Interviewer: The target is glutathione peroxidase from Bacillales: MNPIYNIYVTSSEGQEVSMADYQGQVLLIVNTASKCGFTPQFKELQSLYEKYKDQGFTVLGFPSDEFMNQEFEEQEKIIEFCQLNYGVTFPVFQKTNVKGKAIHPLFSYLTAEKSGLFTETVKWNFTKFLVDREGNVKSRYAPKTSPLKIEDDLQKLL

The starting minibinder is: DNADAERLFEQAMRIFDQIYNIVSEPMKDAVNKSADAFIAEFFRDEDDDEPPMTRAQRRAIIVRHLSALIRYLRAQGDPGADEAERLLRDWMR

Modelled complex:
Amino acid sequence: MNPIYNIYVTSSEGQEVSMADYQGQVLLIVNTASKCGFTPQFKELQSLYEKYKDQGFTVLGFPSDEFMNQEFEEQEKIIEFCQLNYGVTFPVFQKTNVKGKAIHPLFSYLTAEKSGLFTETVKWNFTKFLVDREGNVKSRYAPKTSPLKIEDDLQKLL
Amino acid sequence: DNADAERLFEQAMRIFDQIYNIVSEPMKDAVNKSADAFIAEFFRDEDDDEPPMTRAQRRAIIVRHLSALIRYLRAQGDPGADEAERLLRDWMR
Repeated sequence: MNPIYNIYVTSSEGQEVSMADYQGQVLLIVNTASKCGFTPQFKELQSLYEKYKDQGFTVLGFPSDEFMNQEFEEQEKIIEFCQLNYGVTFPVFQKTNVKGKAIHPLFSYLTAEKSGLFTETVKWNFTKFLVDREGNVKSRYAPKTSPLKIEDDLQKLL
Repeated sequence: DNADAERLFEQAMRIFDQIYNIVSEPMKDAVNKSADAFIAEFFRDEDDDEPPMTRAQRRAIIVRHLSALIRYLRAQGDPGADEAERLLRDWMR
């Protein structure tokens, strides 16, 4: 069993969710922030999700406030922001640590499997990881990379 | 080299963070937007078609974005502008 499926994450409502619940699906895992200049990417992520969700694809959003306090303190405001401003319907999880000593096991695994330009560490909001149906991390995409540019890579894994 | 680029990136982000903590509340969004723009340009050579950036090019990107931020802070009358300029000047030495 791929190690990613032994990891647990916390839903926006505070419930424990096993990554094994996503086994067999292609995943685009993204750390997000509501006050970031890259927030138009929420619309692009939603567009990919709507286009491919019935083919075994989902987007998993993990809010983080670790990059210059660009996220709301209250979880409800994070969810409200995404839904009202960008129509987000893919899962958005509880605010999560994506770097440092308190890094969540999911991001520790993702960054160990795919490094960025010159370091493993997530460097900014909207870093993206593409995971195949067997849980293998296939690609990592920089914050500036439009989610729509990921579409060709995504199609190869469906 | 990758170790040099990482060091420059970390230095720049420390300066952005320091500026964020000294500016008035209304200016914090401007600092964040400046940091976002900096990130987009600093990592533009991650695109396969872009040639690798030199150390001088990376330093120029840092100076350009931080200088533009400082000019904006000054135009808005933010009391943190002088300290922000000192932080950049000290780094440039």

Designer: Every structure and binding outcome here comes from computation, not from measurement.

Interviewer: The first step makes two binder mutations, A to I at position 35 and F to Y at position 43. What happens?

Designer: A35, in helix 2, rests against target M68 and W124, while loop residue F43 meets target L117, F118 and K123. Predicted affinity is far lower, and no reliable bound structure emerges. Isoleucine may crowd a tight space, or the tyrosine hydroxyl may be costly to bury, but the effects cannot be separated. The starting design remains the reference, our best so far.

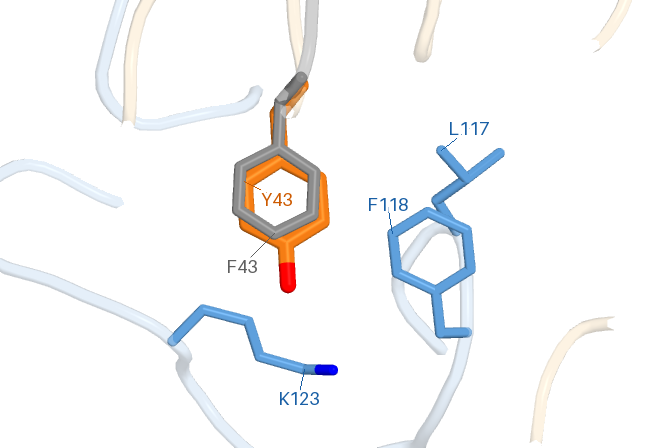
F to Y at position 43 near target L117, F118 and K123, with the old side chain gray, the new one orange and target residues blue. Each close-up shows one of several predicted models, with close polar atoms joined by dashes; the text follows the consensus of the predictions, so the two can differ.

Interviewer: What about K to R at position 33?

Designer: This helix 2 lysine has no lasting contact with the target. The variant outperforms the reference in silico and replaces it. Arginine hydrogen-bonds to the backbone of target K35 and lies against G37, probably helped by its longer reach and broad, hydrogen-donating tip. Elsewhere, binder E6 gains a salt bridge to target K123.

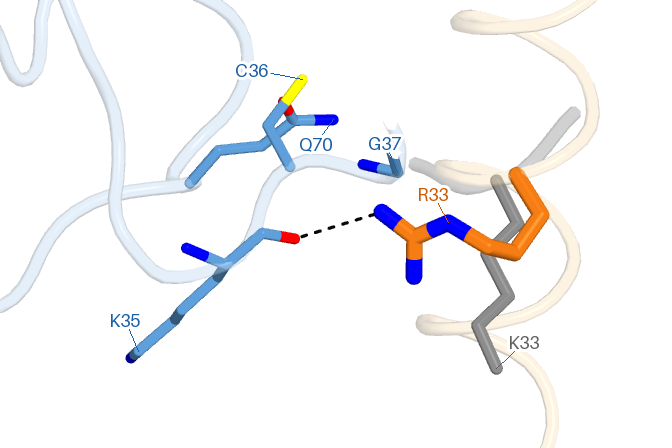
K to R at position 33, with target K35, C36, G37 and Q70.

Interviewer: And E to D at position 10?

Designer: E10, in helix 1, only grazes target K123. Predicted affinity is about the same, so the reference stands. The shorter aspartate forms a salt bridge with that lysine, but competition from water may leave such a pair worth little.

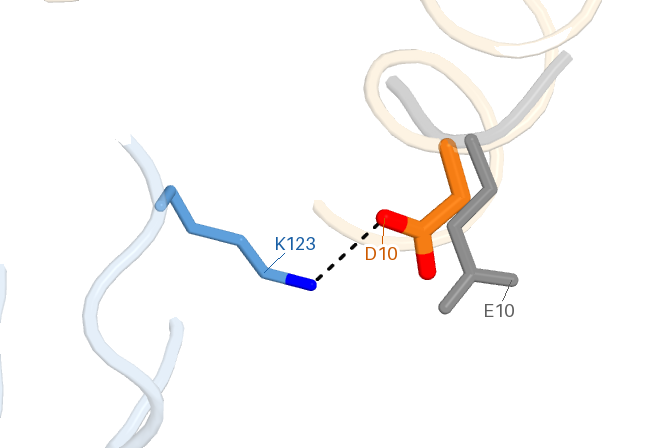
E to D at position 10, beside target K123.

Interviewer: Next come M to V at position 13 and I to V at position 39.

Designer: M13 in helix 1 touches target M68 and W124, and I39 in helix 2 touches target W124 and P143. This design is predicted to bind better and becomes the reference. Both valines still meet target W124; V13 gives up target M68, while V39 keeps target P143. Binder E10 now pairs with target K123, and binder A40 reaches target F38. Smaller side chains may let the helices settle closer, though neither mutation can be credited alone.

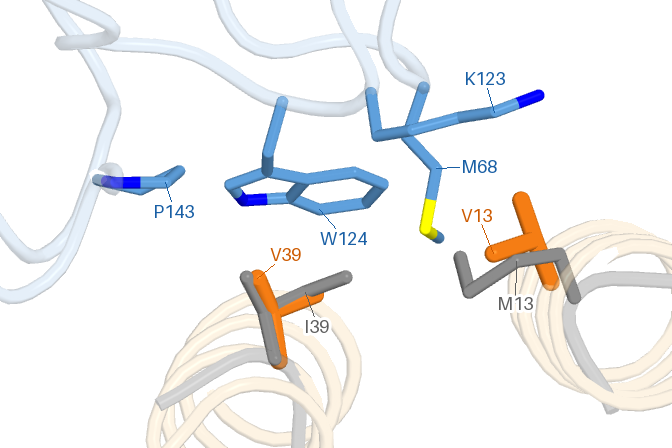
M to V at position 13 and I to V at position 39, with target M68, K123, W124 and P143.

Interviewer: How do A to L at position 5 and D to A at position 47 fare?

Designer: A5, in helix 1, touches target F118. Loop residue D47 lies against target Y141 and A142, hydrogen-bonding to the A142 backbone and T145. The variant ties with the reference in silico, and neither mutation is kept. Leucine still meets target F118, while the new alanine loses the aspartate's contacts. Either both changes matter little or they cancel.

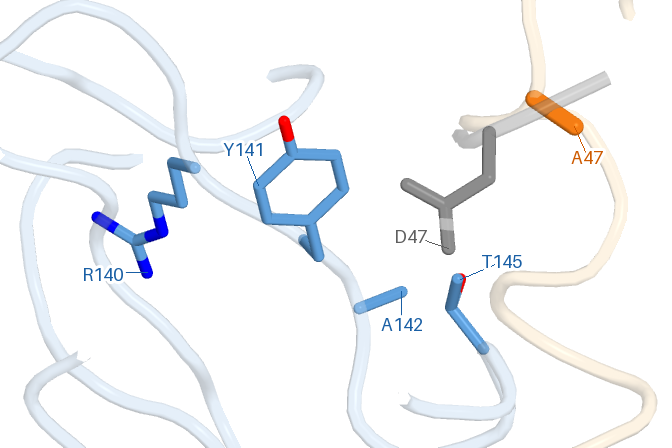
D to A at position 47, with target R140, Y141, A142 and T145.

Interviewer: What does D to N at position 36 do?

Designer: From helix 2, D36 hydrogen-bonds to the target's G37 backbone, Q70 and W124. The variant is predicted to bind far worse and is dropped. It has no trustworthy placement on the target, so new contacts cannot be read. Asparagine is similar in size but removes the charge and swaps an acceptor oxygen for a donor group, which probably suits the target's backbone and indole NH groups poorly.

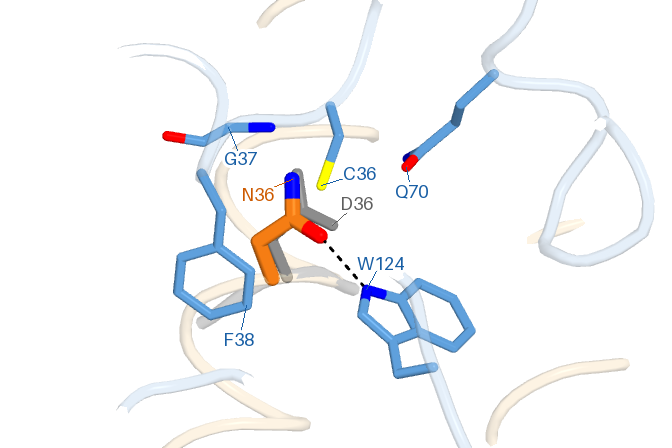
D to N at position 36, with target G37, F38, Q70 and W124.

Interviewer: And R to E at position 33?

Designer: The arginine engages the target's K35 backbone and G37. With glutamate, predicted affinity is lower, so R33 stays. The new side chain finds no stable partner, plausibly because it is shorter and cannot donate a hydrogen bond to a backbone carbonyl.

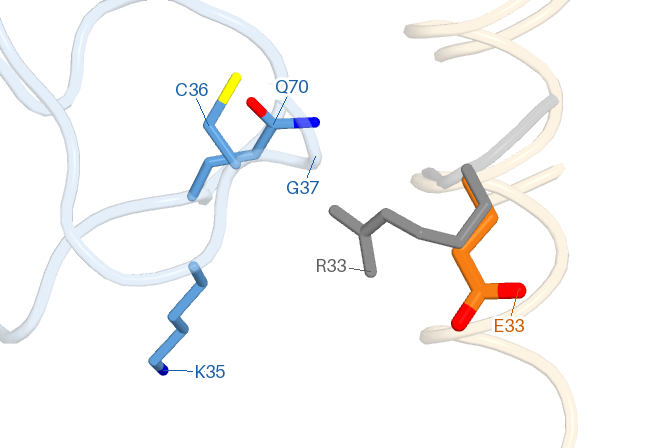
R to E at position 33, with target K35, C36, G37 and Q70.

Interviewer: The next step is A to I at position 40.

Designer: A40, in helix 2, sits against target F38 and K144. The mutation underperforms in silico and is not kept. Isoleucine touches the same residues, but binder V39 loses target P143 and binder E10 loses its salt bridge. The added bulk may nudge the binder out of position.

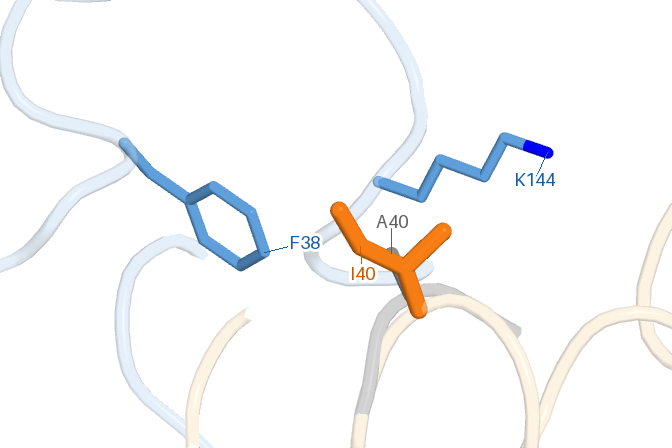
A to I at position 40, beside target F38 and K144.

Interviewer: What about F to I at position 43?

Designer: In the reference, this loop phenylalanine contacts target F118 and K123. Predicted affinity is far higher, making this the new reference. Isoleucine keeps only target F118, and the loop's contacts shift: binder D45 gains hydrogen bonds to the target's A142 backbone and T145, while binder E46 loses its bond to the target's L117 backbone. A more compact hydrophobic side chain may let the loop lie more favorably.

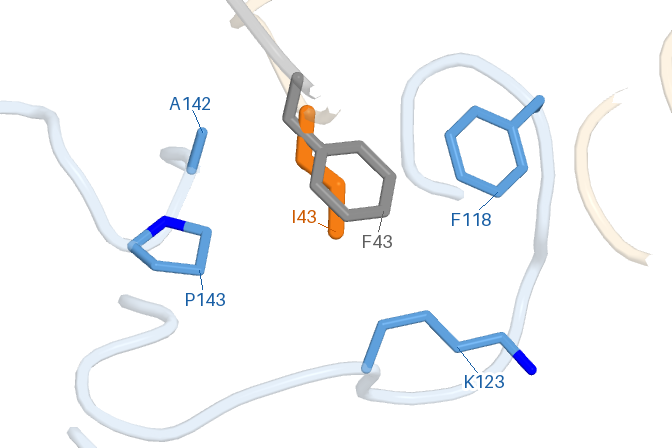
F to I at position 43, with target F118, K123, A142 and P143.

Interviewer: Now take R to Q at position 33 with I to L at position 43.

Designer: R33 meets the target's K35 backbone and G37, and I43 meets target F118. The pair is predicted to bind worse, so the reference holds. Glutamine makes no persistent contact, whereas leucine touches target F118 and P143. Losing arginine's hydrogen bond would fit the other results at position 33, but leucine's different shape may also contribute.

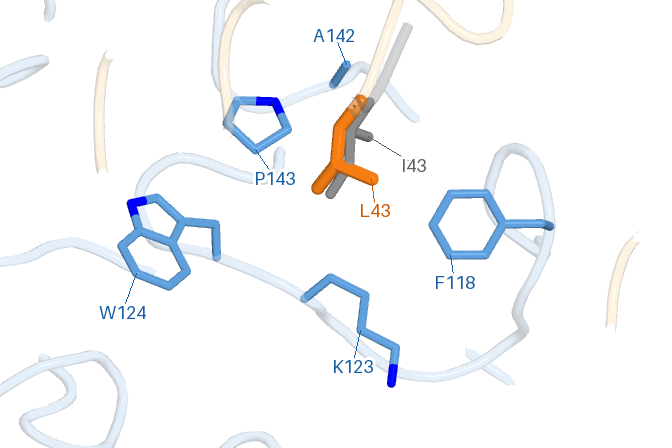
I to L at position 43, with target F118, K123, W124 and P143.

Interviewer: How does E to Y at position 6 fare?

Designer: E6, in helix 1, lies along target F118, hydrogen-bonds to T119 and forms a salt bridge with K123. Tyrosine underperforms in silico and is set aside. It touches the same residues without those polar bonds, and binder E10 also loses its salt bridge. An aromatic ring apparently cannot replace a well-placed carboxylate here.

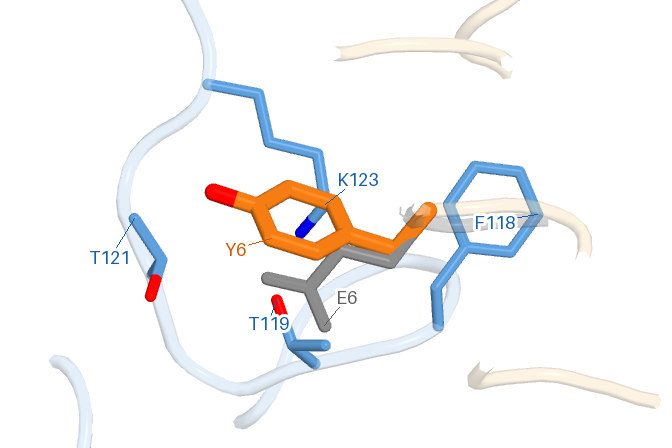
E to Y at position 6, with target F118, T119, T121 and K123.

Interviewer: And N to D at position 2?

Designer: N2, at the start of helix 1, leans on target F118. Predicted affinity is essentially unchanged, and the reference keeps asparagine. Aspartate preserves the contact, and binder R58 also reaches that ring. The charge at position 2 seems to matter little.

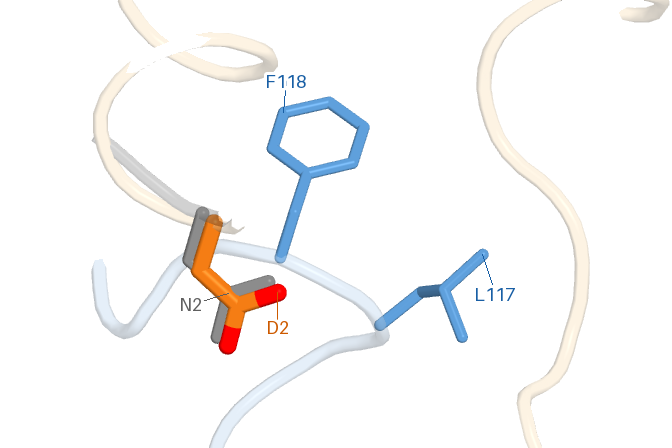
N to D at position 2, beside target L117 and F118.

Interviewer: What follows from E to S at position 10?

Designer: In the current reference, E10 forms a salt bridge with target K123. The variant is predicted to bind about equally well and is not adopted. Serine has no regular partner, suggesting that this bridge is dispensable, perhaps because binder E6 already pairs with the same lysine.

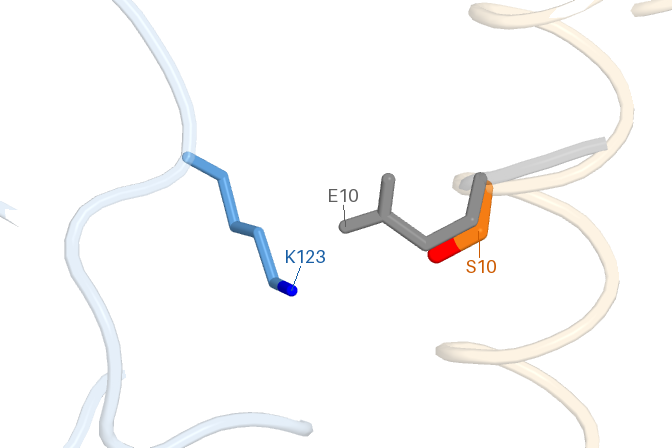
E to S at position 10, beside target K123.

Interviewer: What about D to Y at position 17?

Designer: D17, in helix 1, just brushes target M68. The designs perform alike in silico, so the reference stays. Tyrosine makes fuller contact with the methionine, but that brings no evident gain, and the contacts do not explain why.

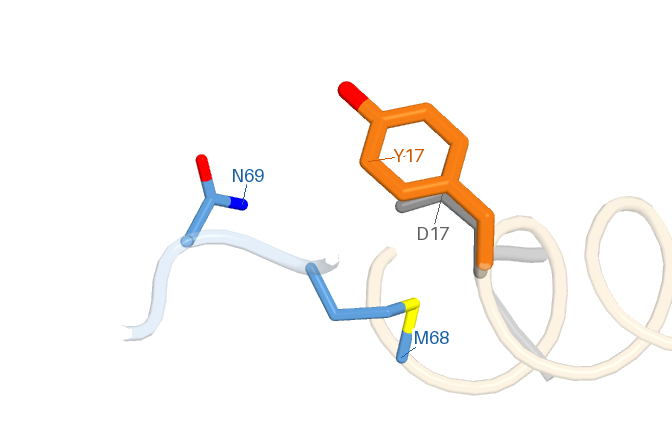
D to Y at position 17, beside target M68 and N69.

Interviewer: This step combines Y to K at position 20 and D to H at position 36.

Designer: Y20, in helix 1, rests on target M68 and N69 and hydrogen-bonds to the latter. D36 bonds to the target's G37 backbone, Q70 and W124. Predicted affinity is far lower, and both mutations are dropped. Lysine touches target M68 and bonds to its backbone. Histidine lies against target G37 and F38 without aspartate's hydrogen bonds, and binder R33 loses its hold too. Given the asparagine result, position 36 is the likelier cause, though this step does not isolate it.

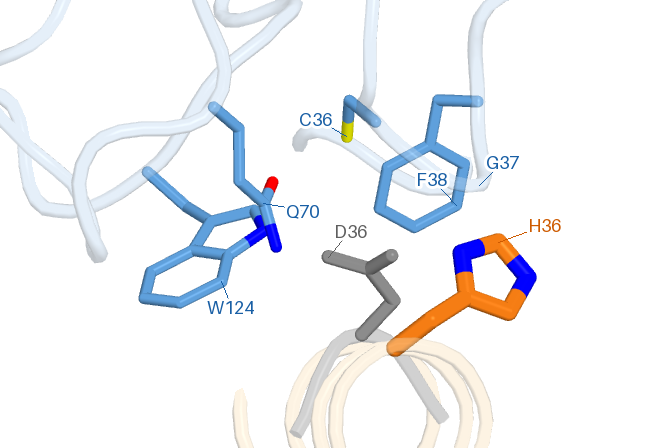
D to H at position 36, with target G37, F38, Q70 and W124.

Interviewer: And Y to S at position 20?

Designer: This removes the ring lying on target M68 and N69, along with its hydrogen bond. Predicted affinity is about level, and the reference is retained. Serine scarcely reaches target M68, so the tyrosine's contacts appear optional. That points further toward histidine as the problem in the previous step.

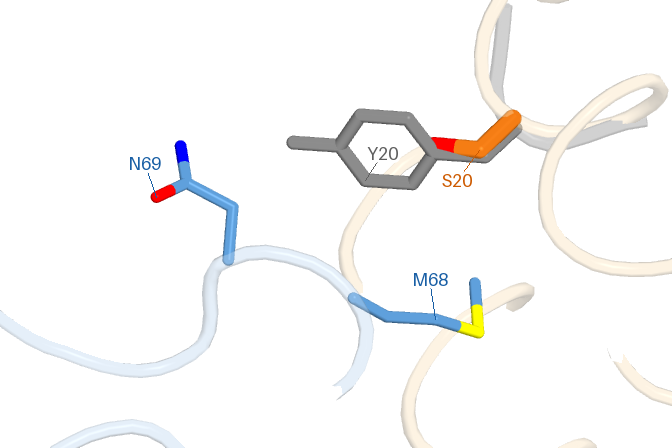
Y to S at position 20, beside target M68 and N69.

Interviewer: Which design is best overall?

Designer: The one carrying K to R at position 33, M to V at position 13, I to V at position 39 and F to I at position 43. It is predicted to bind far better than the start, with a confidently modelled interface.

Its sequence is: DNADAERLFEQAVRIFDQIYNIVSEPMKDAVNRSADAFVAEFIRDEDDDEPPMTRAQRRAIIVRHLSALIRYLRAQGDPGADEAERLLRDWMR

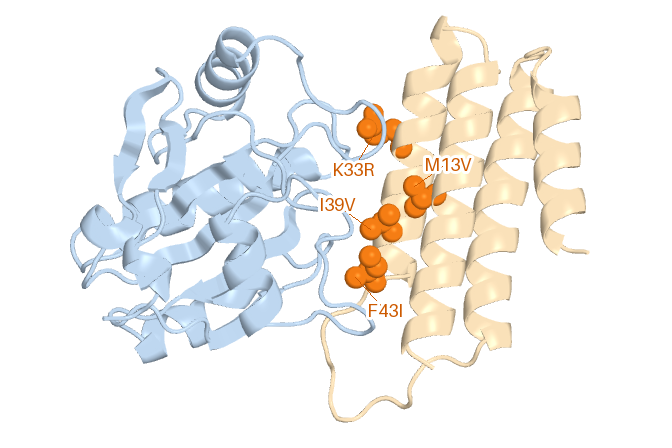
The whole final complex, with the target pale blue, the binder pale orange and side chains that differ from the start as orange spheres.

Interviewer: So what does this target want from a binder?

Designer: The predictions favor precisely placed polar groups: aspartate at binder position 36 for the target's G37 backbone, Q70 and W124; arginine at 33 for the target's K35 backbone; and glutamate at 6 for target T119 and K123. They also favor compact hydrophobic side chains: isoleucine at 43 against target F118, valines at 13 and 39, assessed only together, around target W124, and alanine at 40 beside target F38 and K144. Binder positions 2, 10, 17 and 20 tolerate the single mutations tried.

The predictions argue against asparagine or histidine at 36, giving up the polar bonds at 6 or 33, adding bulk at 40, and combining isoleucine at 35 with tyrosine at 43.